# Interface substitutions in a minibinder against a nitroreductase

The target was a nitroreductase from unclassified Chloroflexota.

Target sequence: MKDSPRFPFILWRAISRLNRWMLSRYGSKSKAANKVLVLTTIGRKSGQPRSTPLQYEEVEGVYYVASARGTKADWYRNLVACPKVNVQVGDKHFSAVANPITDSGQIADFLELRLMRHPRFMSAMLRLEGLPPRYSRIDLEKFAERLAVVALPQECN

Starting binder sequence: GPTIAELFANPDHFLAYADKAKEVVEEIREEYGSEMADRVAEGIRREMRRQARKGIYGEDDDDE

Predicted complex (target, then binder):
Amino acid sequence: MKDSPRFPFILWRAISRLNRWMLSRYGSKSKAANKVLVLTTIGRKSGQPRSTPLQYEEVEGVYYVASARGTKADWYRNLVACPKVNVQVGDKHFSAVANPITDSGQIADFLELRLMRHPRFMSAMLRLEGLPPRYSRIDLEKFAERLAVVALPQECN
Amino acid sequence: GPTIAELFANPDHFLAYADKAKEVVEEIREEYGSEMADRVAEGIRREMRRQARKGIYGEDDDDE
């Protein structure tokens, strides 16, 4: 019987095969076809602009982004220190005063919006993040406590 | 070229990778058995989570 010491080798080969397949199929034709914006914050240590691509949702002119690390993400900490940020969404460029949202009920509502708009993708992501297949709203709110959301309203002139 | 994390920012690419991974895991099941296939599937899911977090949530931990 072949023993289990081969696992790391088999795993590495599987991941390498998947990555090579993905790059060969999508690597030269990649587009930011879905809901990615570029958020530019001011680095709290360097004072230099820092740009981060983030998936987003838009509701009535307000753009929402999330941190899977809650308040610990560098881009989140940067915007807490300097809330005036720049946003690029497609061809649009605008300034926003970032508005952090830490209420778990509101964050769970955001997650449900994402589930409604992208059901297969968001279900897969929540499973990867550890939610059970049939989570309750209470489970979702508990998970939301680990996240942070930031509202990015487009500034008016 | 693009990184895997950059490709995962597109939900269709992420789902295609997940679907392809199912095929690879089943080939491993046929060759090495169910215990090895389940371990590999978990390893792939951990790697997908790591890459998706970089590409979706900007979880690139540098100094700022």

All structures and binding effects described here were predicted computationally rather than measured.

## The binder's helices and tail

Design 1, carrying F14D and E27M, was predicted to lose much affinity relative to the starting binder, which remained the current lead. Binder Phe14 had rested against target Phe121, Met125 and Leu128, and Glu27 had paired with target Arg17. The variant could not be placed reliably, so a carboxylate facing a nonpolar patch and a missing salt bridge were only possible causes.

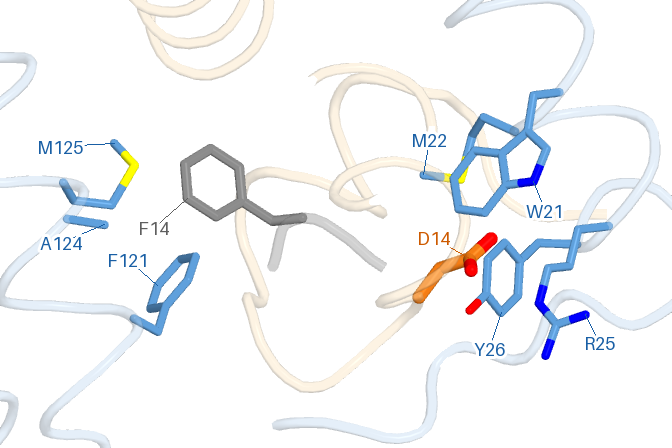
F14D laid onto the earlier pose, with the old side chain gray, the new one orange and target residues, including Phe121, Ala124 and Met125, blue. Dashes in these pictures mark polar contacts in a single prediction; the description keeps to bonds found in a majority of the models.

In design 2, R49N and R53K presumably left binding on par with the current lead, and were not kept. Both binder arginines had formed salt bridges with target Glu129, whereas Asn49 lay against target Leu128 and Lys53 only grazed the glutamate. These ion pairs apparently contributed little.

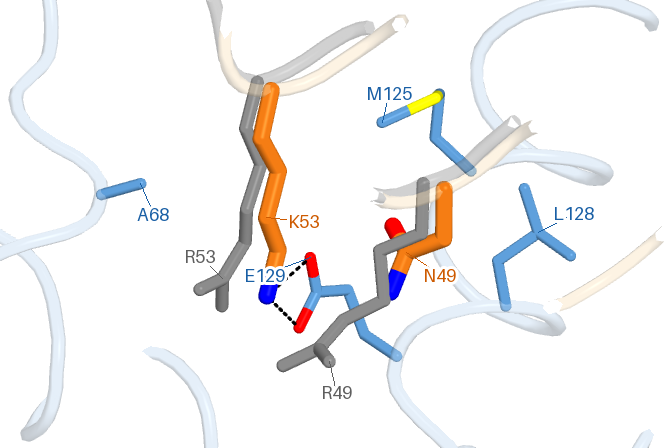
R49N and R53K near target Met125, Leu128 and Glu129.

Design 3, N10V with R39I, was a large regression in modelled binding. Binder Asn10 had only brushed target Lys31, while Arg39 had leaned on target Phe7. No dependable binding mode emerged, and these modest contacts did not explain so large a loss.

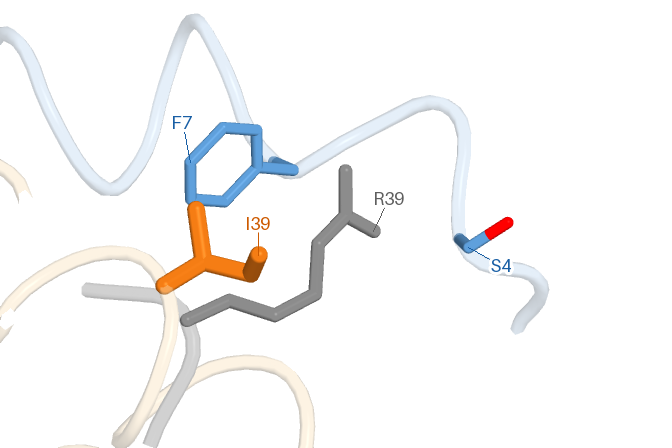
R39I laid onto the earlier pose, beside target Ser4 and Phe7.

Design 4, the F14Y and I56E variant, was expected to keep the current lead's affinity and was not adopted. Binder Tyr14 made no stable contact, and Glu56 lost the isoleucine's backbone hydrogen bond to target Gln55 and its packing against target Phe121 and Met125. Binder Leu7 newly reached target Leu23, but why the losses were tolerated was unclear.

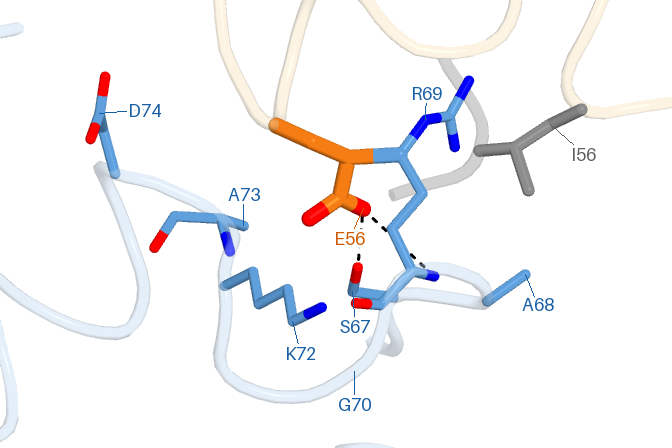
I56E near target Ser67, Ala68 and Arg69, with the old binder laid onto the new pose.

A52Q and E64D presumably left design 5 binding about as well as the current lead, which was retained. Binder Gln52 touched target Met125 as alanine had. In the binder's tail, the shorter Asp64 lost a salt bridge to target Arg50 but stayed hydrogen-bonded to target Ser46 and Asp74, suggesting another dispensable ion pair.

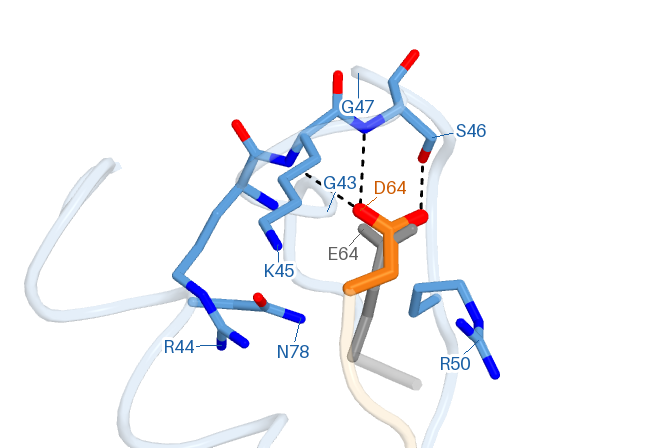
E64D beside target Gly43, Ser46 and Arg50.

## Around target Asn19, Tyr26 and Arg120

Design 6, H13F with E47Y, improved predicted binding and became the current lead, carrying both substitutions forward. Binder Phe13 retained the histidine's contacts with target Met22 and Tyr26 and added target Lys29. Binder Tyr47 still met target Ile15 and gained packing and a hydrogen bond with target Asn19. An uncharged ring plausibly suited the neighbouring isoleucine better than a carboxylate, although neither substitution was tested alone.

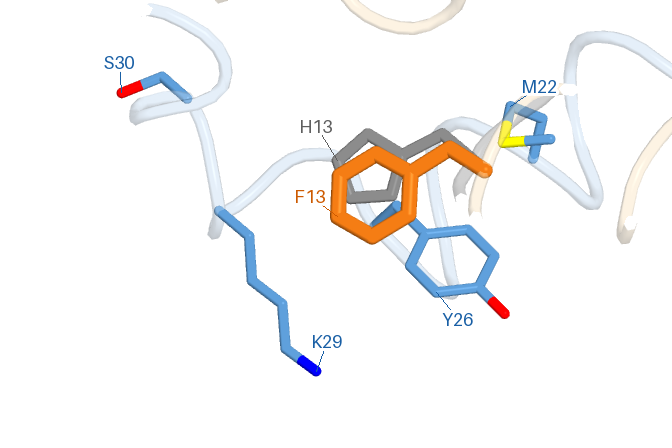
H13F among target Met22, Tyr26, Lys29 and Ser30.

Design 7, bearing D19W and R45V, was predicted to lose affinity and was discarded. Binder Trp19 found no lasting partner to replace the aspartate's salt bridge with target Arg120, and the short Val45 scarcely reached target Leu128, where arginine had packed. Either loss could have mattered.

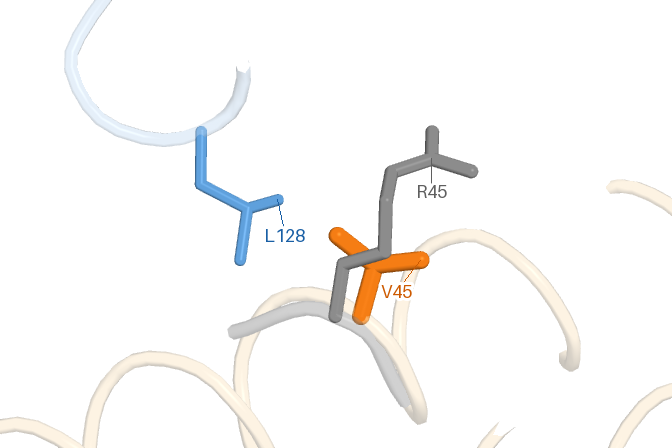
R45V next to target Leu128.

## Around target Ala66 to Arg69

In design 8, K20F and Y57E presumably made binding inferior to that of the current lead. Binder Phe20 preserved the lysine's packing with target Leu18 and Trp21. Binder Glu57 traded the tyrosine's packing against target Ala66 and Ala68 for backbone hydrogen bonds and a salt bridge to target Arg69, while binder Ile56 released target Gln55. The new polar contacts apparently did not compensate.

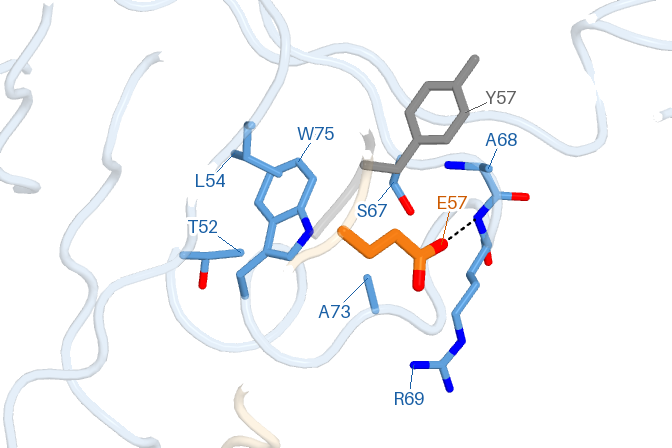
Y57E among target Ser67, Ala68, Arg69 and Trp75.

Design 9, N10S with Y57M, was a step back in computed affinity. Binder residue 10 shifted from target Lys35 to Ala33. Binder Met57 still covered target Ala66 and Ala68 but lost the backbone hydrogen bond to target Trp75; a flexible chain may have fitted this site less well than a ring.

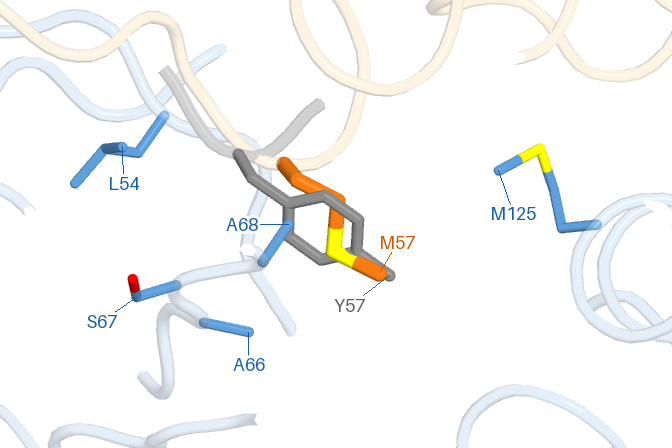
Y57M against target Leu54, Ala66 and Ala68.

Design 10, the P2L and Y57T variant, was expected to lose affinity sharply. Binder Pro2 had sat against target Gly27 and Ser30, whereas leucine made only glancing contacts. Binder Thr57 kept the bond to target Trp75 but no longer reached target Ala66, suggesting that side-chain coverage mattered too. Design 6 remained the current lead.

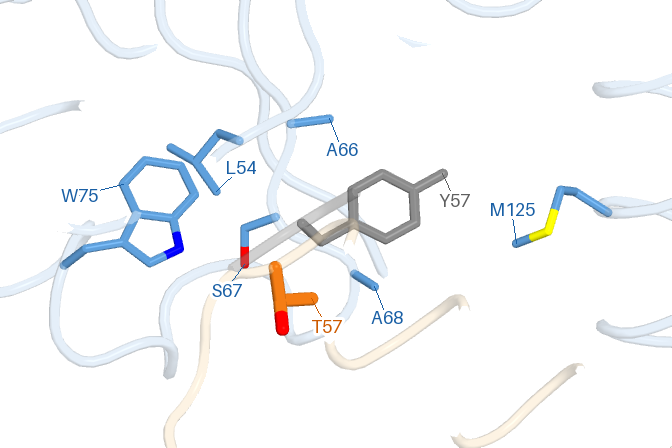
Y57T near target Ala66, Ala68 and Trp75.

## The target's helical surfaces

L15Q and Y47H presumably made design 11 a weaker binder than the current lead. Binder Gln15 largely gave up the leucine's packing against target Arg120 and Phe121. Binder His47 still touched target Ile15 and hydrogen-bonded to target Asn19, but no longer packed against the latter. Reduced nonpolar contact at either position could have been responsible.

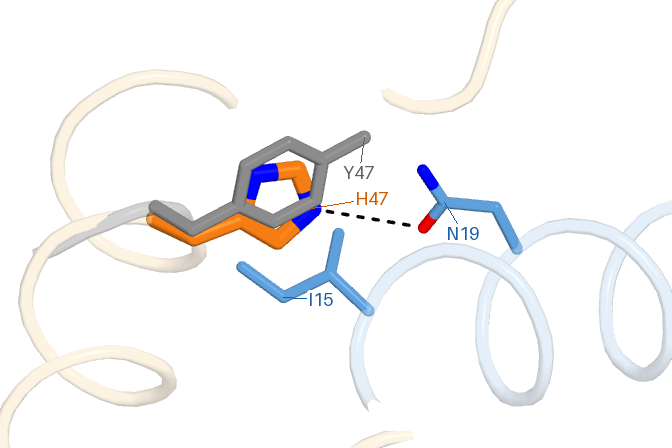
Y47H beside target Ile15 and Asn19.

Design 12, F14M with E35Q, was a regression in predicted binding. Binder Met14 reached target Phe121, Met125 and Leu128 just as phenylalanine had, and binder residue 35 had no stable contact before or after. Apart from binder Arg45 leaving target Leu128, the contacts offered little explanation.

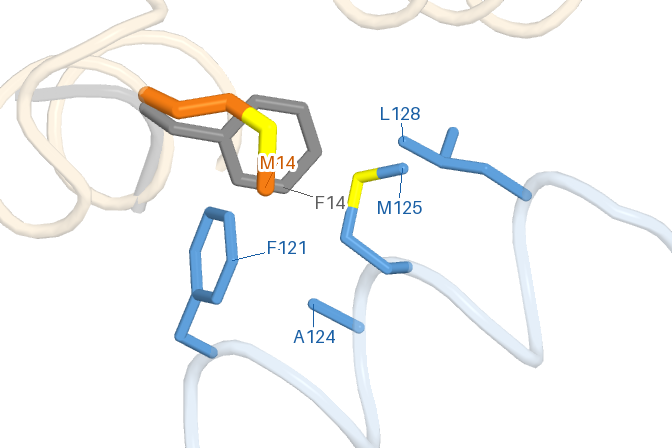
F14M against target Phe121, Ala124, Met125 and Leu128.

Design 13, carrying R39F and D62E, was predicted to match the current lead's affinity and was not kept. Binder Phe39 added target Leu11 to the existing contact with target Phe7, while Glu62 approached the similarly charged target Asp74. Nearby packing was both gained and lost, so the effects may have cancelled.

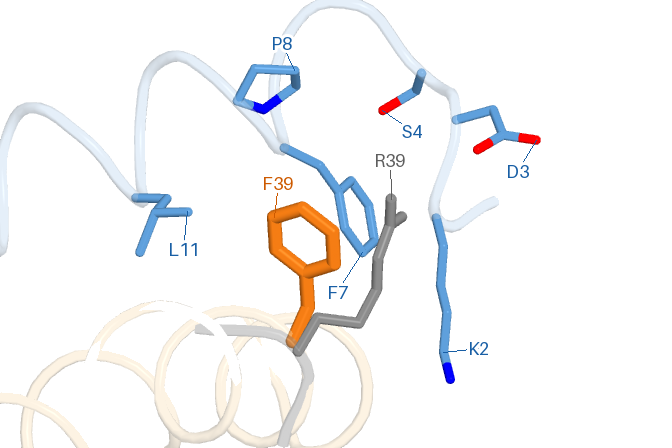
R39F near target Phe7, Pro8 and Leu11.

In design 14, F14I and E35D presumably weakened binding. The branched Ile14 of the binder touched only target Phe121, losing target Met125 and Leu128, and binder residue 35 again lacked a steady partner. Lost packing was at best a partial explanation, since Tyr14 had lost more in design 4 without a net predicted penalty.

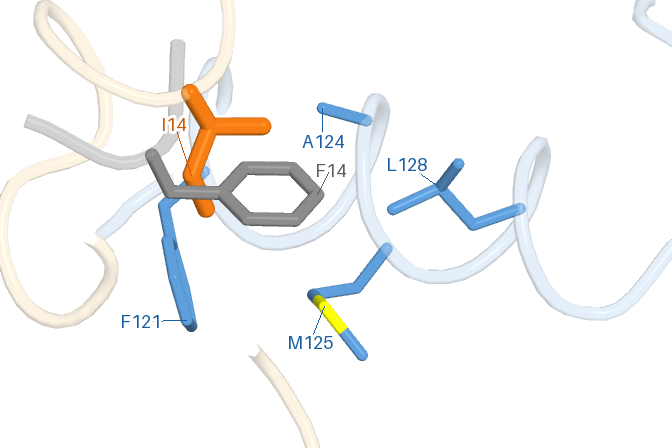
F14I near target Phe121, Met125 and Leu128.

Design 15, F13Y with A52K, fell behind the current lead in modelled affinity. Binder Tyr13 kept target Met22 and Tyr26 but lost target Lys29. Binder Lys52 brought a charge beside the nonpolar target Phe121 and Met125, and the salt bridge from binder Asp19 to target Arg120 disappeared. Any of these changes might have contributed.

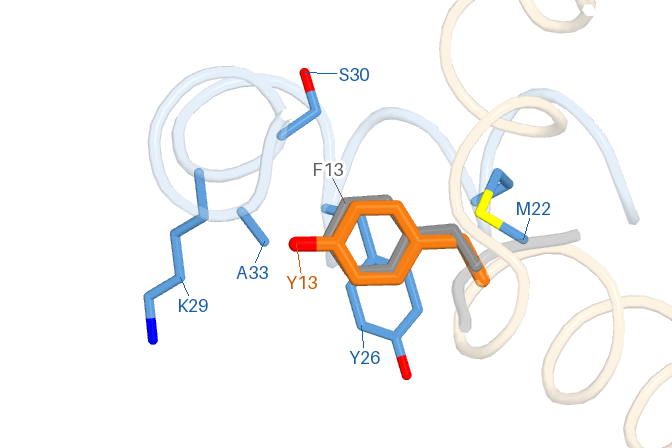
F13Y among target Met22, Tyr26 and Lys29.

Design 16, the N10S and F13A variant, was expected to lose affinity, leaving design 6 in place. Binder residue 10 moved from target Lys35 to Ala32. Binder Ala13 still touched target Met22 and Tyr26 but fell short of target Lys29, and its methyl group probably buried less surface than the ring had.

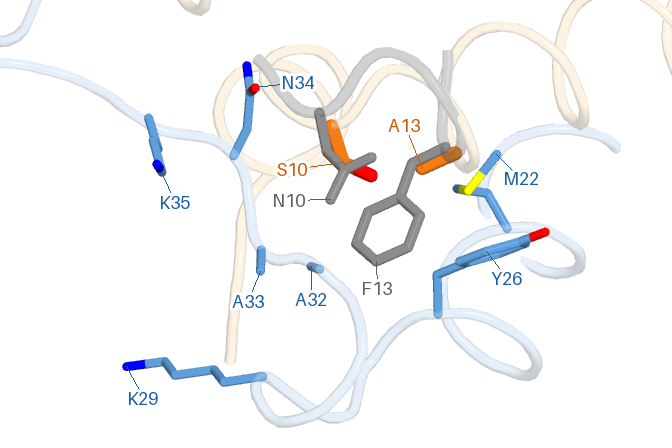
F13A and N10S near target Met22, Tyr26, Lys29, Ala32 and Lys35.

## Around target Ser67 and Met22

In design 17, A18R and Y57F presumably made binding superior, and both were carried forward in the new current lead. Binder Phe57 kept the tyrosine's contacts with target Ala66, Ala68 and Trp75 and added target Ser67. Binder Arg18, replacing an alanine with no stable contact, lay near the like charge of target Arg120. The contacts thus pointed to a better-seated ring without its hydroxyl, but the two substitutions were not separated.

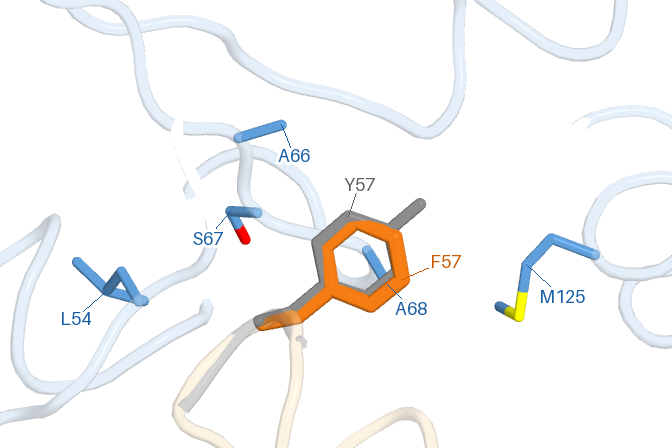
Y57F against target Ala66, Ser67 and Ala68.

Design 18, L7Y with A21Y, was a severe regression in predicted binding. Binder residue 7 swung from target Met22 and Tyr26 to Leu23 and Gly27, and binder Pro2 and Ile4 lost target Gly27 and Met22, respectively. Binder Tyr21 met target Leu18 as alanine had. The added bulk may have disturbed a closely fitted surface.

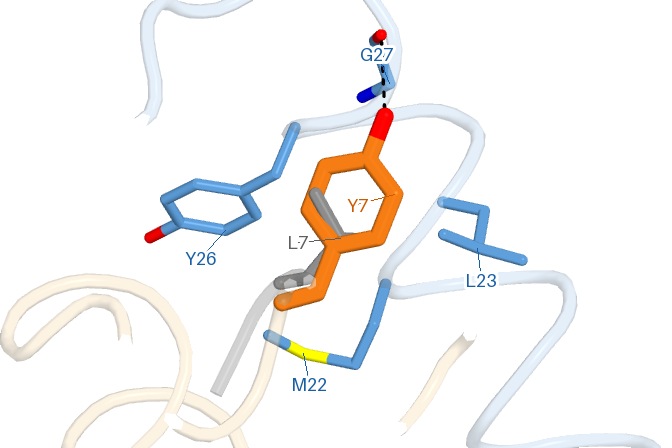
L7Y beside target Met22, Leu23, Tyr26 and Gly27.

Design 19, bearing N10D and F13H, was predicted to lose affinity and was rejected. Binder Asp10 settled against target Lys35, which asparagine had only skimmed, but His13 lost target Lys29 and binder Ile4 lost target Leu23. Every replacement of Phe13 had thus removed the Lys29 contact and lowered predicted affinity, though always alongside another substitution.

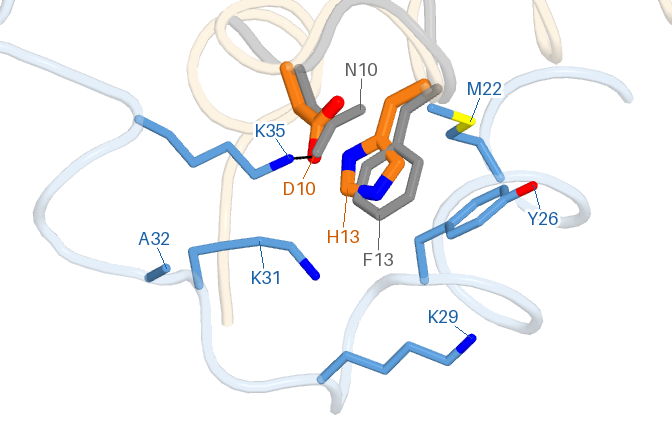
F13H and N10D near target Met22, Tyr26, Lys29 and Lys35.

## The whole interface

Design 17 was the best overall, differing from the start by H13F, A18R, E47Y and Y57F. It was predicted to bind far better than the starting binder, through a confidently modelled interface.

Final binder sequence: GPTIAELFANPDFFLAYRDKAKEVVEEIREEYGSEMADRVAEGIRRYMRRQARKGIFGEDDDDE

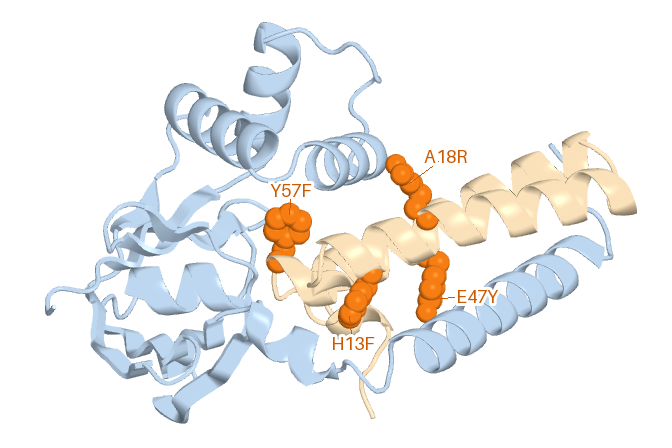
The final complex, with the target pale blue, the binder pale orange and the side chains changed from the start as orange spheres.

The predictions favored a largely nonpolar interface with well-fitted aromatic rings on the binder: Phe13 against target Met22, Tyr26 and Lys29; Tyr47 against target Ile15, hydrogen-bonded to target Asn19; and Phe57 over target Ala66 to Ala68. They also supported retaining binder Phe14 and Leu15 around target Phe121, Asp19 opposite target Arg120, and Pro2, Leu7 and Ala21 along the target surface from Leu18 to Ser30. Salt bridges to target Glu129 and Arg50 appeared optional.

The predictions disfavored nonaromatic residues at binder position 57, replacement of Phe13, aspartate or aliphatic residues at 14, tyrosines at 7 and 21 together, and N10V combined with R39I. Because substitutions were always paired, each single-position preference remained an inference.